Student: The target is a trafficking protein particle complex subunit from Eutreptiella gymnastica, possibly just one domain: MPCTNFMIVGKNDTPIYEVEISDRKNPTKPQTMKQFIMHAAMDPLDEMMWTSQALYLKSVDKFNEFVVSAYVTPGYIKFLIMQDMRQEENVKNFFNDVYELYLKTLLNPFYELNTPITSPTFDLRVRALLRRHF

The starting design is a 69-residue minibinder: SEEEDEKELDEYAEKVAKKAIKRGRKGLKRRLHIYEVYLEFYEKEGKSDKATIKLAKREIKKYKKLLRQ

This is the structural model for those sequences.
Amino acid sequence: MPCTNFMIVGKNDTPIYEVEISDRKNPTKPQTMKQFIMHAAMDPLDEMMWTSQALYLKSVDKFNEFVVSAYVTPGYIKFLIMQDMRQEENVKNFFNDVYELYLKTLLNPFYELNTPITSPTFDLRVRALLRRHF
Amino acid sequence: SEEEDEKELDEYAEKVAKKAIKRGRKGLKRRLHIYEVYLEFYEKEGKSDKATIKLAKREIKKYKKLLRQ
Repeated sequence: MPCTNFMIVGKNDTPIYEVEISDRKNPTKPQTMKQFIMHAAMDPLDEMMWTSQALYLKSVDKFNEFVVSAYVTPGYIKFLIMQDMRQEENVKNFFNDVYELYLKTLLNPFYELNTPITSPTFDLRVRALLRRHF
Repeated sequence: SEEEDEKELDEYAEKVAKKAIKRGRKGLKRRLHIYEVYLEFYEKEGKSDKATIKLAKREIKKYKKLLRQ
């Protein structure tokens, strides 16, 4: 099973949600490494944003066995997922579903824009989406 | 191993820094900003281990030094 990390980055490069899923019998890389690969991918993501009309940017960065895929909303919220094998159709569908979930979070009048999403319900639903698509 | 992982991370961080240097002050400011907002996120949320915090602080010092040159 692939090692999966998912991150939502708001305006001004502000991270607002992160989840790590280890699905292997043995850990392969430390959390620090996975987090670094994810935010390092922001640099090539920025470059690709200027040349693409699509929301789903596909693979924006690769390091060793890890591939980072990205999705940029019209409001410039960025979704990034890291996996150790490329599954482009599954990734695109996951991003579409989590974008819908994110939009529902924005409808909550108590949620302050561009702040961390700490809702346990949101976390459970993201994890369910990860299991469904991967 | 932990030692191999740490060396690999350090090498990768240097590659990222070299790319930022090639992009000039804009690239250096970009990387500095990312480390600063991610450090704040990880410190405030308590979701990261000490290694992540230590790396971010180290890299912030590195980029600030590069920007002074």

How does it sit?

Tutor: It has three helices. The first lies along the target helix bearing Met33 and Phe36, the second covers the target's His39 and Pro15, and the third reaches its Thr32 and Phe36. Binder arginines meet an acidic patch that includes the target's Asp43, Asp46 and Glu47. All structures and binding outcomes here are computer predictions, not measurements. Each design is compared with the template, the best one so far.

Student: What does Arg31→Ser do?

Tutor: It scores below the template. From helix 2, the arginine forms a salt bridge with the target's Asp43 and hydrogen bonds to the side chain and backbone of its His39. Serine keeps no steady contact, probably because it is too short.

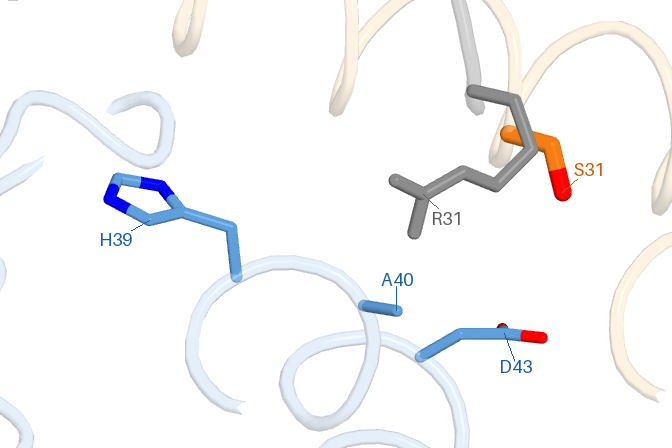
Arg31→Ser, with the old side chain in gray, the new in orange, and the target's His39, Ala40 and Asp43 in blue. Only one of the repeated predictions is pictured each time, with dashes for its possible hydrogen bonds; the text counts only contacts that most of the models share.

Student: And Asp5→Glu, in helix 1?

Tutor: That is expected to hurt badly. Aspartate pairs with the target's Lys29 and rests against Pro30, whereas glutamate lies against the target's Met33. The charge is unchanged, so the extra methylene may misplace the carboxylate.

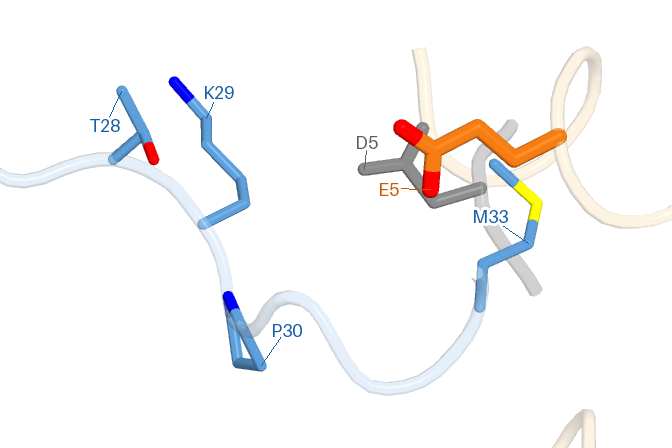
Asp5→Glu beside the target's Lys29, Pro30 and Met33.

Student: What about Tyr38→Val with Ser48→Thr?

Tutor: This design scores far below the template. Tyr38, in helix 2, touches the target's Met7, Pro15 and His39, while the smaller valine reaches only His39. In the loop, threonine loses serine's hydrogen bond to the target's Gln35. Either substitution could be responsible.

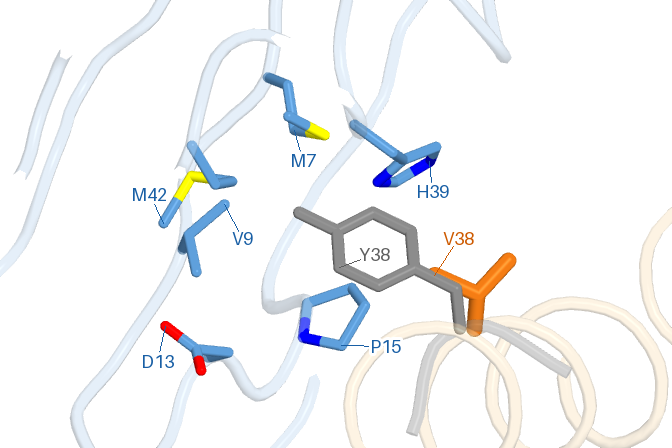
Tyr38→Val among the target's Met7, Pro15 and His39.

Student: How do Arg30→Gln and His33→Leu fare in helix 2?

Tutor: Together they are predicted to be strongly deleterious. Arg30 forms salt bridges with the target's Asp13 and Asp46; neutral glutamine only hydrogen bonds to Asp46 and touches Asp43. Leucine gives up histidine's contact with Asp13 and its hydrogen bond to the target's Asn12 backbone. The binder also shifts, so the blame is hard to divide.

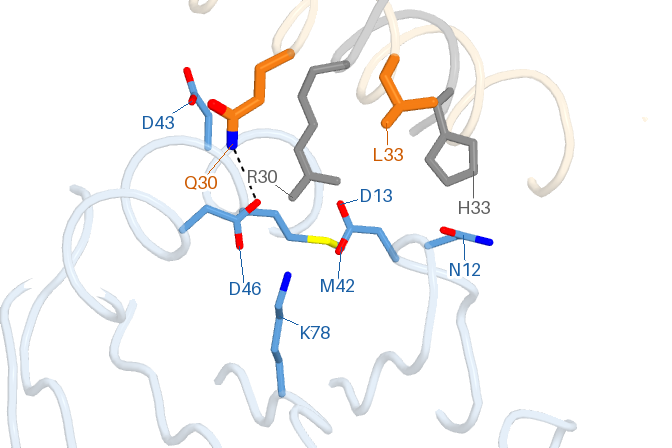
Arg30→Gln and His33→Leu near the target's Asn12, Asp13, Asp43 and Asp46.

Student: And Tyr35→Trp, in the same helix?

Tutor: It is expected to hurt. Both rings lie against the target's Phe36 and His39, but the binder's Asp49 and Thr52 lose hydrogen bonds to the target's Thr32. Perhaps the bulkier indole nudges that region away.

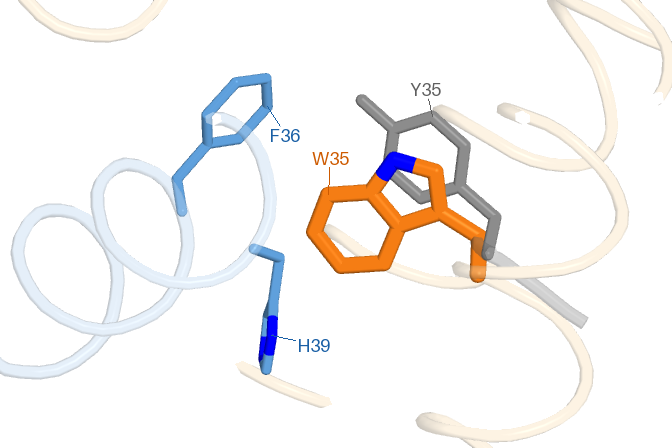
Tyr35→Trp with the target's Phe36 and His39.

Student: What happens with Asp49→Ser, in the loop?

Tutor: It is predicted to be neutral, and the template stays. A hydrogen bond to the target's Thr32 becomes a simple touch. Elsewhere, helix 1 loses some contact with the target's Phe36, while the binder gains contacts with its Met33, Asp43 and Glu47. These changes may cancel.

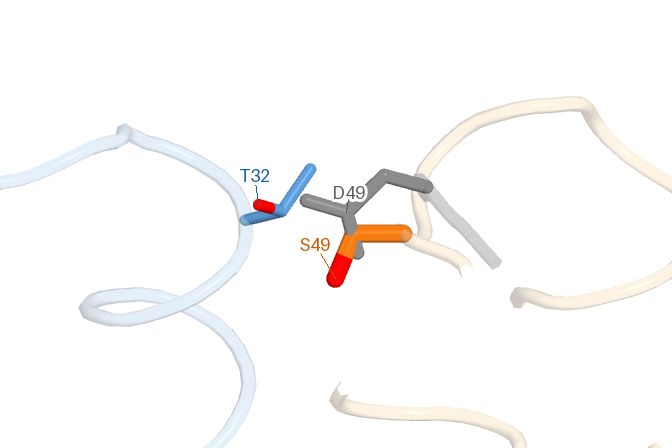
Asp49→Ser near the target's Thr32, with the old binder laid onto the new pose.

Student: And Leu55→Tyr, in helix 3?

Tutor: That scores below the template. Leucine sits against the target's Phe36, but tyrosine meets Thr32 instead, and nearby hydrogen bonds rearrange. Leaving the hydrophobic ring of Phe36 is a plausible cost.

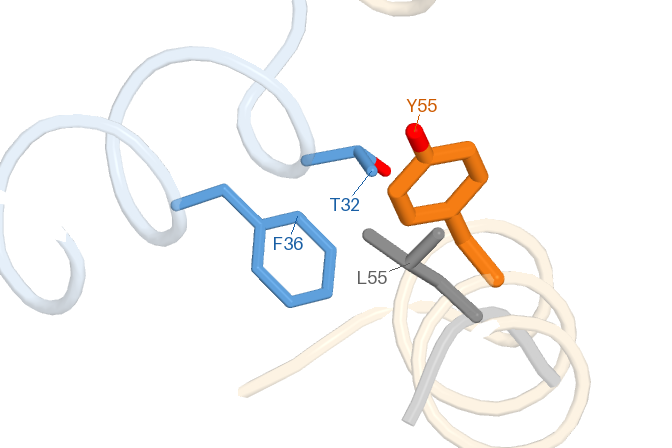
Leu55→Tyr beside the target's Thr32 and Phe36.

Student: What about Tyr12→Trp with Ala13→Tyr?

Tutor: The pair is expected to hurt greatly. In helix 1, Tyr12 nestles among the target's Phe36, Ile37, Ala40 and Phe63, and Ala13 also touches Phe36. The variant cannot be placed reliably, so its contacts are unknown. Crowding from two enlarged neighbors is one possibility.

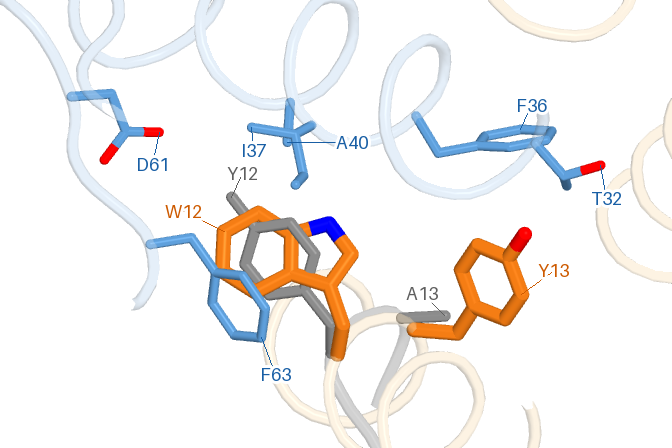
Tyr12→Trp and Ala13→Tyr with the target's Phe36, Ile37, Ala40 and Phe63.

Student: And Tyr12→Phe alone?

Tutor: It is predicted to be deleterious. Phenylalanine keeps the same hydrophobic partners, though the binder's Val16 loses touch with the target's Phe36. The hydroxyl seems to matter, but these contacts do not show why.

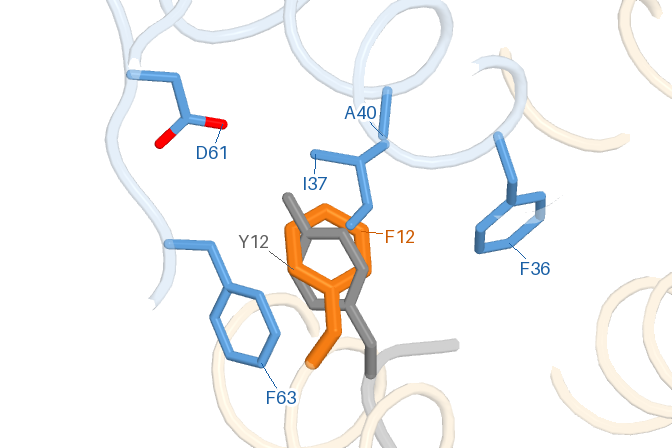
Tyr12→Phe among the target's Phe36, Ile37, Asp61 and Phe63.

Student: How about Leu9→Val with Val16→Ile, also in helix 1?

Tutor: That design scores far below the template. Leu9 spans the target's Thr32, Met33 and Phe36, while valine retains only Met33. Ile16 keeps Phe36 and adds the target's Ala40. Shortening residue 9 may outweigh that gain, though neither substitution is tested alone.

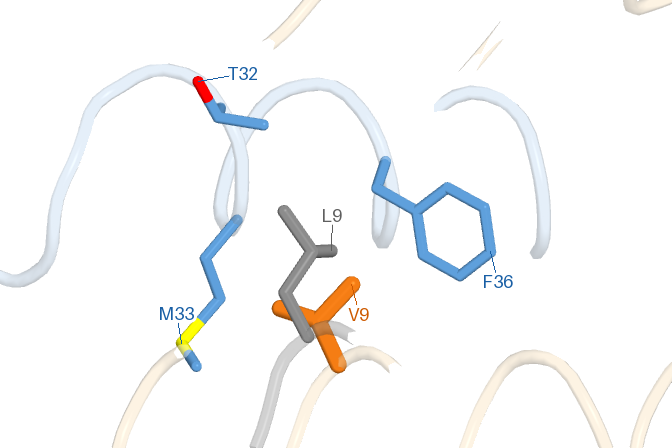
Leu9→Val beside the target's Thr32, Met33 and Phe36.

Student: What does Glu45→Ala do?

Tutor: It is expected to hurt. The glutamate in helix 2 leans on the target's Pro116, and alanine has no lasting contact. The binder's Arg31, Ser48 and Asp49 also lose hydrogen bonds, so part of the effect may be indirect.

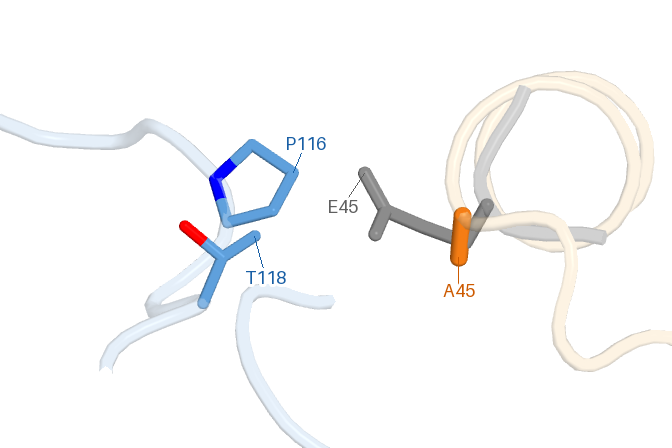
Glu45→Ala near the target's Pro116 and Thr118.

Student: And Tyr12→Glu?

Tutor: The prediction is strongly deleterious. No dependable binding arrangement emerges. The ring that meets the target's Phe36, Ile37, Ala40 and Phe63 gives way to a carboxylate, which is probably costly to bury in such an oily patch.

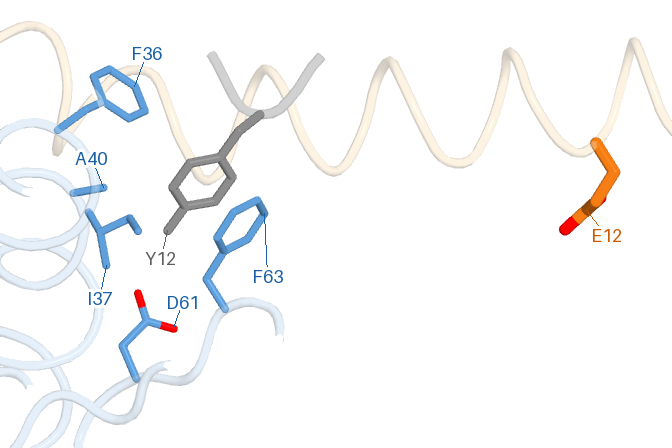
Tyr12→Glu laid onto the earlier pose, with the target's Phe36, Ile37, Ala40 and Phe63.

Student: What about Leu55→Phe?

Tutor: It scores above the template and takes its place. Phenylalanine keeps leucine's contact with the target's Phe36 and adds Thr32. The binder's Asp49 trades its hydrogen bond to Thr32 for one to the target's Gln31, but it does that with Tyr55 too. The likelier advantage is a ring that covers both Thr32 and Phe36 with no hydroxyl to accommodate.

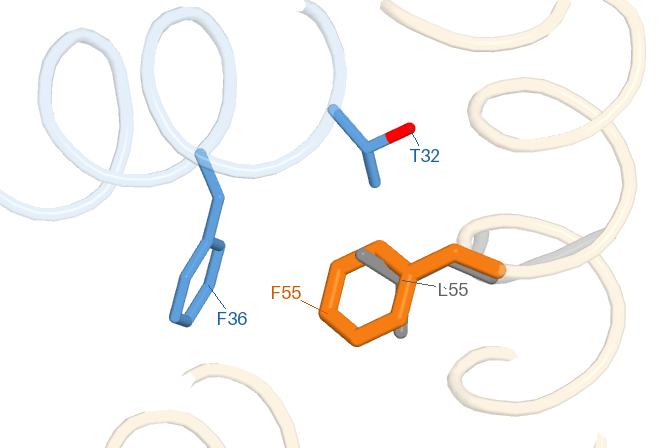
Leu55→Phe beside the target's Thr32 and Phe36.

Student: On that template, how do Lys19→Arg and Ser48→Ala fare?

Tutor: They are predicted to be beneficial together, and both join Phe55 in the template. Lys19, in helix 1, has no steady partner, whereas arginine forms a salt bridge with the target's Asp61. Alanine drops the hydrogen bond to the target's Gln35. Elsewhere, the binder's Ile34 gains the target's Met42, and the binder's Asp5 loses its salt bridge. The new charge pair may drive the gain, but it is not isolated.

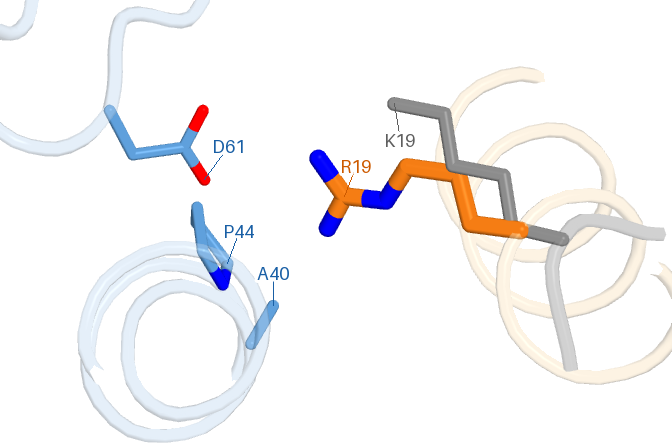
Lys19→Arg with the target's Ala40, Pro44 and Asp61.

Student: And Arg31→Ala with Glu45→Lys?

Tutor: This design scores far below the new template. Alanine loses all of arginine's interactions with the target's His39 and Asp43. Residue 45 merely grazes the target either way, at Thr118 before and Glu18 after. Losing Arg31 looks the likelier cause, though earlier substitutions suggest that both positions matter.

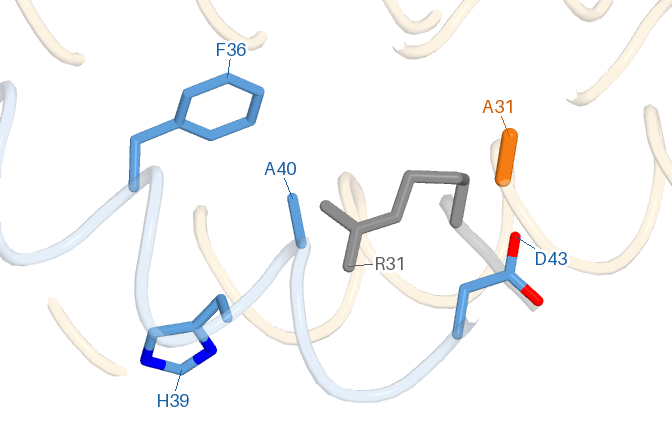
Arg31→Ala near the target's Phe36, His39 and Asp43.

Student: What does Ala51→Glu do, in helix 3?

Tutor: It scores about level with the template and is not kept. Either side chain only brushes the target's Thr32, so the added charge probably has little to act on. The binder's Ile34 and Tyr38 lose contact with the target's Met42, at no evident cost.

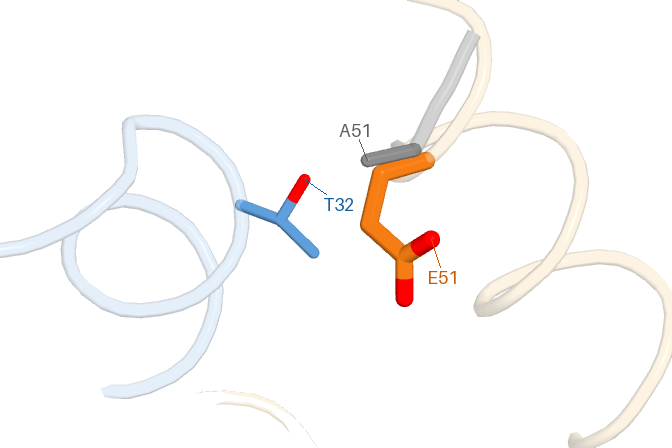
Ala51→Glu beside the target's Thr32.

Student: Which design is best overall?

Tutor: The one carrying Lys19→Arg, Ser48→Ala and Leu55→Phe, which scores far above the start and has a confidently predicted interface: SEEEDEKELDEYAEKVAKRAIKRGRKGLKRRLHIYEVYLEFYEKEGKADKATIKFAKREIKKYKKLLRQ

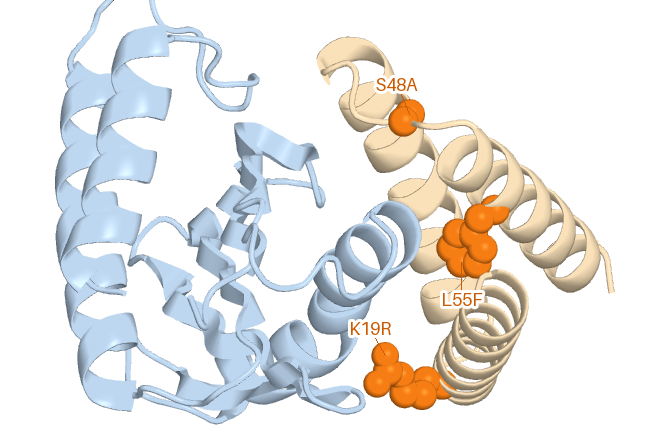
The final complex, with the target pale blue, the binder pale orange, and Arg19, Ala48 and Phe55 as orange spheres.

Student: So what does this target want from a binder?

Tutor: The predictions favor a hydrophobic collar around the target's Phe36, made by the binder's Leu9, Tyr12, Ala13, Val16, Tyr35 and Phe55. Among the residues tried, they prefer tyrosine at 12 and 35 and phenylalanine at 55. The binder's Tyr38 and Phe41 extend the aromatic surface over the target's Pro15.

Beside that core, they favor arginines at 19, 23, 30 and 31 facing the target's acidic residues, with the most direct evidence for Arg31. Aspartate is preferred at 5 and glutamate at 45, while 49 and 51 appear more tolerant.

They argue against a negative charge at 12, enlarging 12 and 13 together, tryptophan at 35, tyrosine at 55 and short side chains at 31. Paired substitutions also caution, less certainly, against shrinking 9 or 38 and removing the polar contacts of 30 and 33.